The binder covers a patch of an archaeal KTSC domain-containing protein formed by an extended stretch near the N terminus, a helix and the loop that follows it. This surface mixes valines with charged side chains and exposed backbone.

Target sequence: MAKVKMVSVESSNIEAVGYDEQKEELFIEFKNKGENTTYKYRGVPSKKYDSMVKADSVGRFFHKHIRGLYTFKKLRNE

Starting binder, a 113-residue nanobody: EVQLVESGGGVVQPGGSLRLSCVASRILPHNSRMAWYRQTPGNQRDWLATIVGTVLQVYADSVKGRFTVSRDNAKNTVYLQMNSLRPEDTALYYCRDLSRGYWGQGTLVTVSS

Modelled complex:
């Protein structure tokens, strides 16, 4: 479960994003048919997060600039 | 189609303030992303600020602390409050709907003594 404020964004694949500046952790809630899934990405600089927020497509930015470049953890509320 | 109309530009002395408005012709989604840019002759448009919904704002370093973006969804309007204006802030200011790619026509800001 993300402990940061998640902000809803208009995107085909992403429901919401959040960022913890102190820990440099990026949270992305992905859309799924059932339960949405949230991932925490580590070591993401605040400028990278700002670039994602201002990008033409948040989803394309994720695939090009985040996916595969940062370690991550899938979050669950159990 | 969504049309965006900027207003509030004008001539102001250095150190002054202006508030720009950007009105959308149709209601935009509550979680849409709206941004402000500016352009000087012969240059590309420079990004200044983005607002997501009404709650998340990010700023370019050049304007952080001086400019504030805000949004009133009931009025379909995005604002740019510009304080402590400098001659280098002289430019044509545009708003943009990032998700749909629409641009406004621009409003001219001139900062001159």
């Amino acid at each position: 479960m993300a402990k940061v404020k998640m902000v809803s964004v208009e995107s085909s694949n992403i429901e919401a994003v959040g960022y913890d500046e102190q820990k440099e952790e990026l949270f992305i809630e992905f859309k799924n048919k059932g339960e949405n899934t949230t991932y925490k990405y580590r070591g993401v600089p605040s400028k990278k997060y700002d670039s994602m927020v201002k990008a033409d497509s948040v989803g394309r930015f994720f695939h090009k600039h985040i996916r595969g470049l940062y370690t991550f953890k899938k979050l669950r509320n159990e | 189609e969504v049309q965006l109309v900027e207003s509030g530009g004008g001539v102001v002395q250095p150190g002054g303030s202006l508030r720009l408005s950007c009105v959308a012709s149709r209601i935009l989604p509550h979680n849409s992303r709206m941004a402000w840019y500016r352009q000087t002759p012969g240059n590309q448009r420079d990004w200044l600020a983005t607002i997501v919904g009404t709650v998340l704002q990010v700023y370019a370093d050049s304007v952080k602390g001086r400019f504030t973006v805000s949004r009133d969804n009931a009025k379909n309007t995005v604002y740019l409050q510009m304080n402590s204006l400098r001659p280098e802030d002289t430019a044509l200011y545009y708003c943009r709907d990032l998700s749909r790619g629409y641009w406004g026509q621009g409003t001219l800001v001139t900062v001159s003594s």

All structures and binding outcomes described here are computed, and none has been measured experimentally. Residues are numbered sequentially along each chain, not by an antibody scheme.

In the starting model, the nanobody's CDR1 meets target S8 to E10 and the backbone near the helix end, CDR2 covers target V7 and V53, and CDR3 forms salt bridges with target D56 and E10. Each design is made from and compared with the reference, the best design so far, which is initially the starting nanobody. Edits always refer to the binder.

With H30L/R33G/L98N, predicted binding is greatly reduced. In the reference, binder R33 hydrogen-bonds to the backbone of target V53, A55 and D56, L98 rests against target K54, and H30 grazes target S8. The variant cannot be placed reliably on the target, so its contacts are unknown. Glycine cannot supply the arginine's bonds, a plausible cost, though not one separable from the other edits.

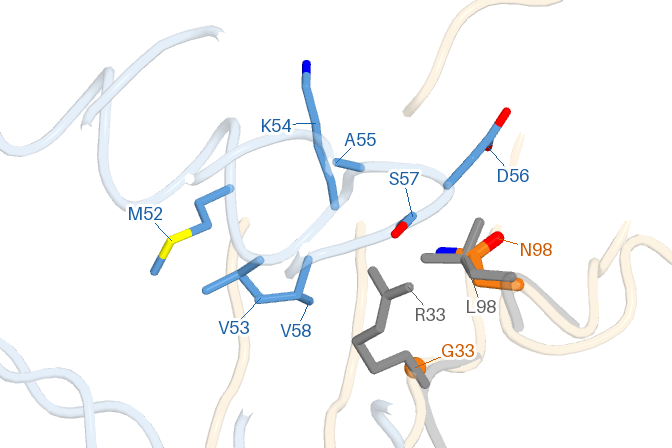
R33G and L98N overlaid on the reference pose near target M52 to V58, with old side chains gray, new ones orange and target residues blue. Throughout, dashed lines are the polar contacts of just the one model drawn; the discussion ignores those that don't recur across predictions.

L98M alone is expected to give a much weaker binder. The branched CDR3 leucine lying against target K54 becomes a longer, more flexible side chain, and no dependable pose results. The old contact does not explain so large an effect from so mild an edit.

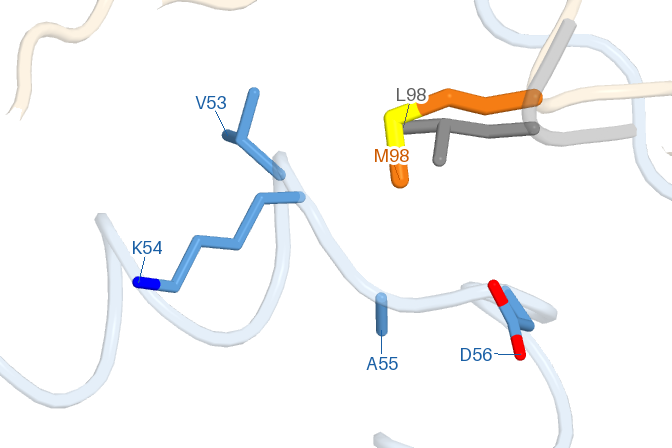
L98M beside target V53, K54, A55 and D56.

H30R/Q57A/S99K reduces predicted binding. Binder S99 originally hydrogen-bonds to target E10, whereas H30 only brushes the target and Q57 has no steady partner. Lysine could in principle pair with the glutamate, but the modelled complex is too uncertain to show this.

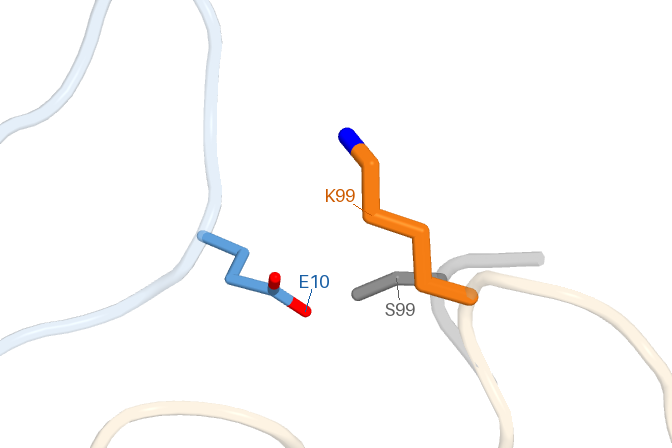
S99K beside target E10.

The S32D/R33S/V58P design is expected to be a much weaker binder. Its placement is unresolved, and each edit has a possible cost. Aspartate brings negative charge near target E10, serine is too short to reproduce the backbone bonds of binder R33, and proline may distort the segment where binder V58 meets target D50 and V53.

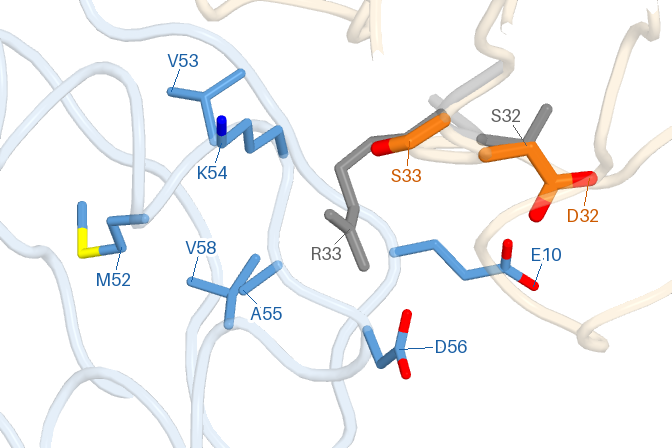
R33S and S32D overlaid on the reference pose, with target E10, M52 to D56 and V58.

Predicted binding is sharply reduced by S32T. The CDR1 serine makes only glancing contact with target E10, and the threonine variant has no reliable pose. The added methyl group may disturb the loop between binder N31 and R33, but the contacts alone do not account for the result.

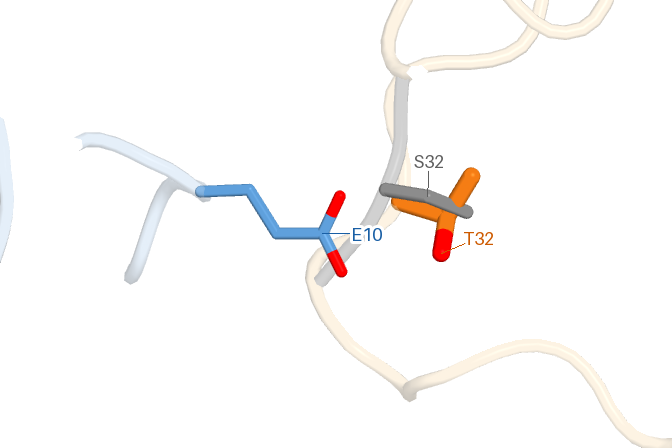
S32T beside target E10.

V52Y/L56M/V58H greatly reduces predicted binding. In the reference, binder V52 and L56 lie against target V7, L56 also reaches target V53, and binder V58 meets target D50 and V53. No trustworthy pose emerges after the edits. The rings of tyrosine and histidine may fit poorly where aliphatic side chains sat.

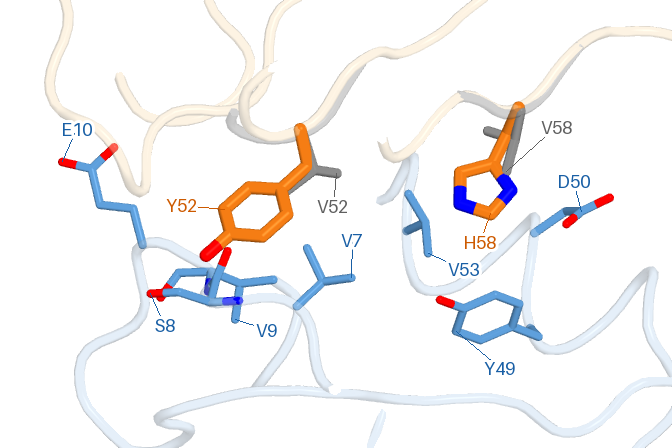
V52Y and V58H overlaid on the reference pose, with target V7 to E10, Y49, D50 and V53.

V55S/V58I/L98M is expected to be a stronger binder and becomes the reference. Binder I58 keeps the valine's contacts with target D50 and V53 and extends to K54. S55 sits more loosely by target V7 than valine did, and M98 only skims target K54 to D56. Isoleucine's extra carbon is a plausible source of the gain, but no edit is isolated. L98M, unfavorable alone, is carried forward here, which suggests that its effect depends on the accompanying edits.

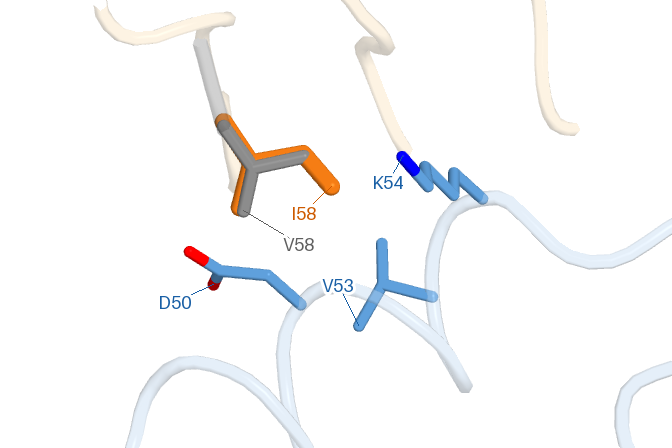
V58I beside target D50, V53 and K54.

With N31V/S32N, predicted binding is greatly reduced. Binder N31 lies along target S8 to E10, hydrogen-bonding to S8 and to the backbone of V9 and E10, while S32 hardly reaches the target. The variant cannot be positioned with confidence. Valine has no polar side-chain group to replace the amide, although the neighboring edit may also contribute.

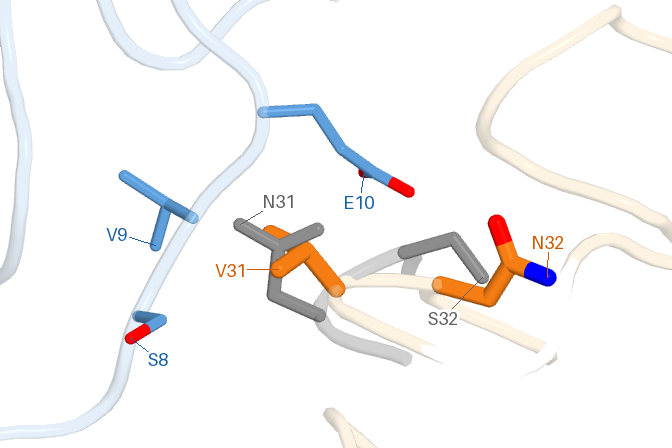
N31V and S32N beside target S8, V9 and E10.

A much weaker binder is expected from R33Q/I58N. Glutamine is uncharged and shorter than the arginine, which bonds to the target backbone and rests on target V9 and V58. Asparagine puts a polar group where binder I58 lies against the helix. Either change could matter, and there is no credible pose to distinguish them.

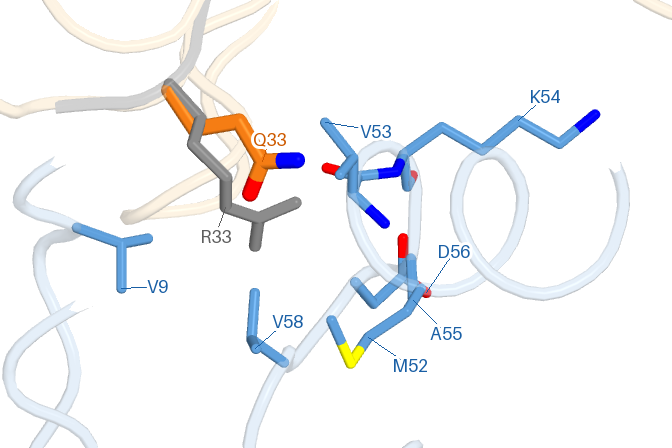
R33Q overlaid on the reference pose, with target V9, M52 to D56 and V58.

N31M/R96Y strongly reduces predicted binding. Methionine lacks the amide that binder N31 presents to target S8 and V9, and tyrosine cannot keep the salt bridge from binder R96 to target D56. The new contacts are undetermined, but losing polar anchors on separate parts of the site is a likely cause.

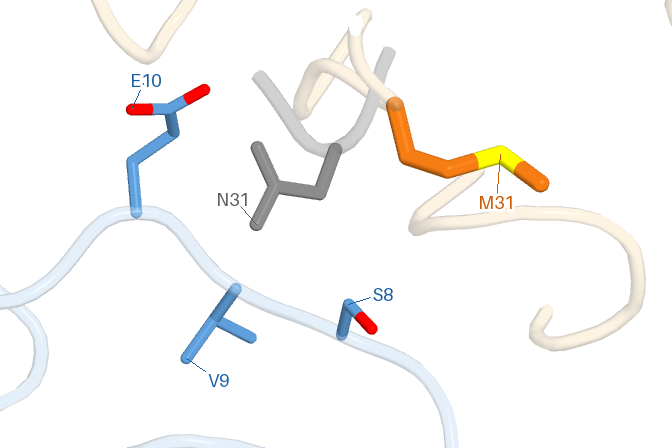
N31M beside target S8, V9 and E10.

S99G improves predicted binding and is carried into the reference. The serine hydrogen-bonds to and lies against target E10, whereas glycine scarcely meets it, so the contacts do not explain the gain. Glycine may allow CDR3 a more favorable backbone shape.

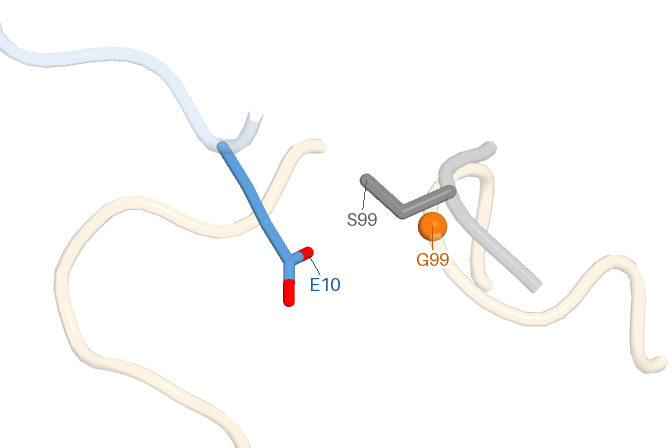
S99G beside target E10.

S55V/I58V/M98L is expected to be a much weaker binder. It reverses the earlier triple edit while keeping G99. Binder V55 and L98 again settle against target V7 and K54, respectively, and binder V58 no longer reaches K54. The result supports the earlier edits as a set and shows that restoring closer contacts need not help overall.

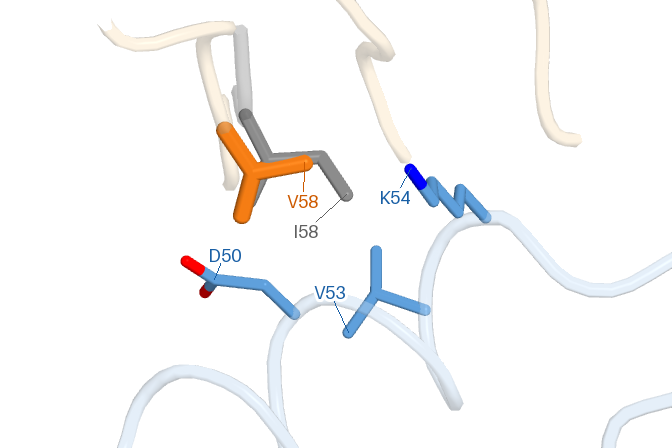
I58V beside target D50, V53 and K54.

Predicted binding is improved by M34I/S55Q, which becomes the reference. Binder Q55 rests against target V7, which serine only grazed, probably using the methylene groups of its longer side chain. Position 34 has no steady target contact before or after, but neighboring binder R33 gains contact with target V9. An indirect effect of I34 on CDR1 is possible, so the gain cannot be assigned to either edit.

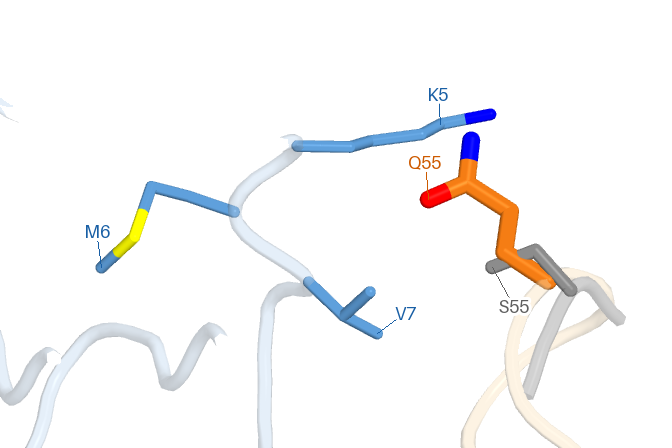
S55Q beside target K5, M6 and V7.

S32A is expected to give a weaker binder. Alanine brushes target E10 just as serine does, but binder P29 loses its contact with target E10, and R33 its contact with target V9. Since both the smaller alanine and the larger threonine fare worse, serine's particular size and hydroxyl may help shape CDR1.

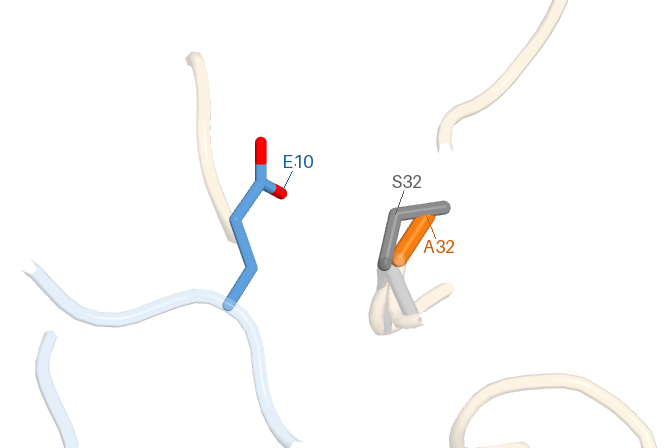
S32A beside target E10.

L56G/G99A greatly reduces predicted binding. Binder L56 in CDR2 spans target V7 and V53, while G99 in CDR3 only grazes target E10. The variant has no reliable pose. Removing the leucine side chain probably uncovers both valines, and alanine may restrict the CDR3 backbone, but the two effects cannot be separated.

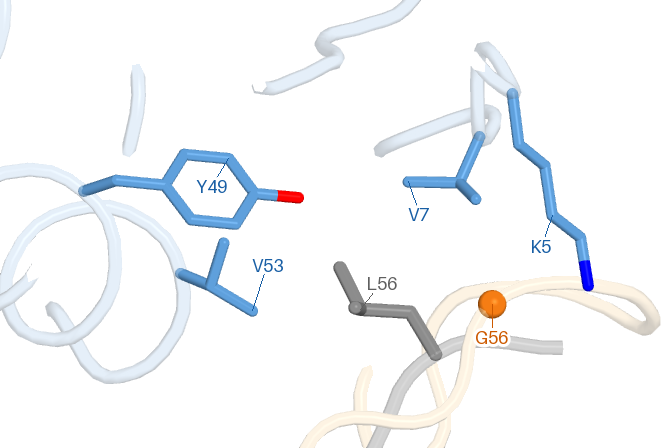
L56G beside target K5, V7, Y49 and V53.

With R100V, predicted binding is reduced. The CDR3 arginine forms a salt bridge with target E10, while the short, neutral valine finds no steady partner. Binder P29 and R33 also lose their contacts with target E10 and V9, respectively, suggesting that the charge pair helps seat CDR1 as well.

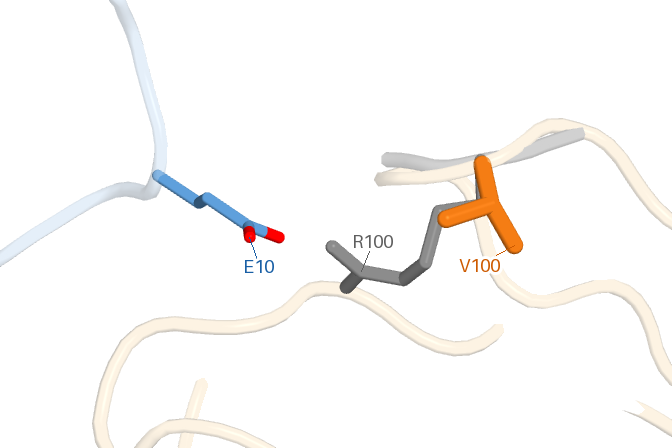
R100V beside target E10.

The best design overall carries M34I/V55Q/V58I/L98M/S99G relative to the start. It is expected to be a much stronger binder than the starting nanobody, and its interface is modelled with moderate confidence.

Final binder: EVQLVESGGGVVQPGGSLRLSCVASRILPHNSRIAWYRQTPGNQRDWLATIVGTQLQIYADSVKGRFTVSRDNAKNTVYLQMNSLRPEDTALYYCRDMGRGYWGQGTLVTVSS

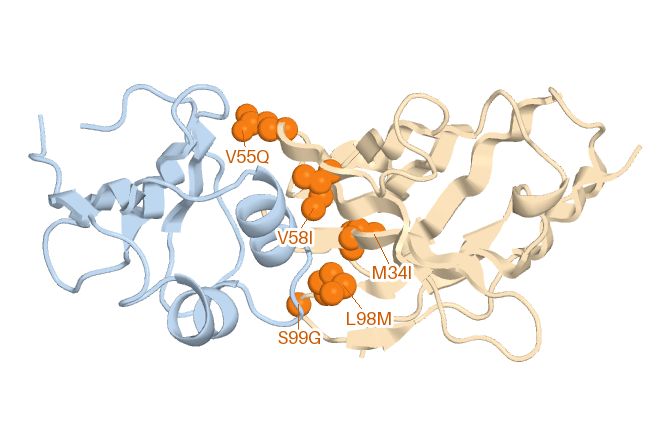
The whole final complex, with the target pale blue, the binder pale orange and side chains that differ from the start as orange spheres.

Against this target, the predictions favor polar anchors combined with aliphatic cover for the exposed valines. In CDR1, the anchors are binder N31, along target S8 to E10, and R33, which reaches the backbone of target V53, A55 and D56, with serine kept between them at position 32. In CDR3, binder R96 and R100 pair with target D56 and E10, respectively. Among these four anchors, only R100 is tested alone. In CDR2, the favored side chains are binder V52 and L56 over target V7, V9 and V53, and binder I58 against the helix. Glycine is preferred at binder position 99, whereas I34, Q55, I58 and M98 are supported only in combinations. The predictions argue against shortening or neutralizing the arginines, replacing binder N31 with a nonpolar residue, making even small changes at S32, and combinations that strip L56 or put rings or polar groups at binder positions 52 and 58.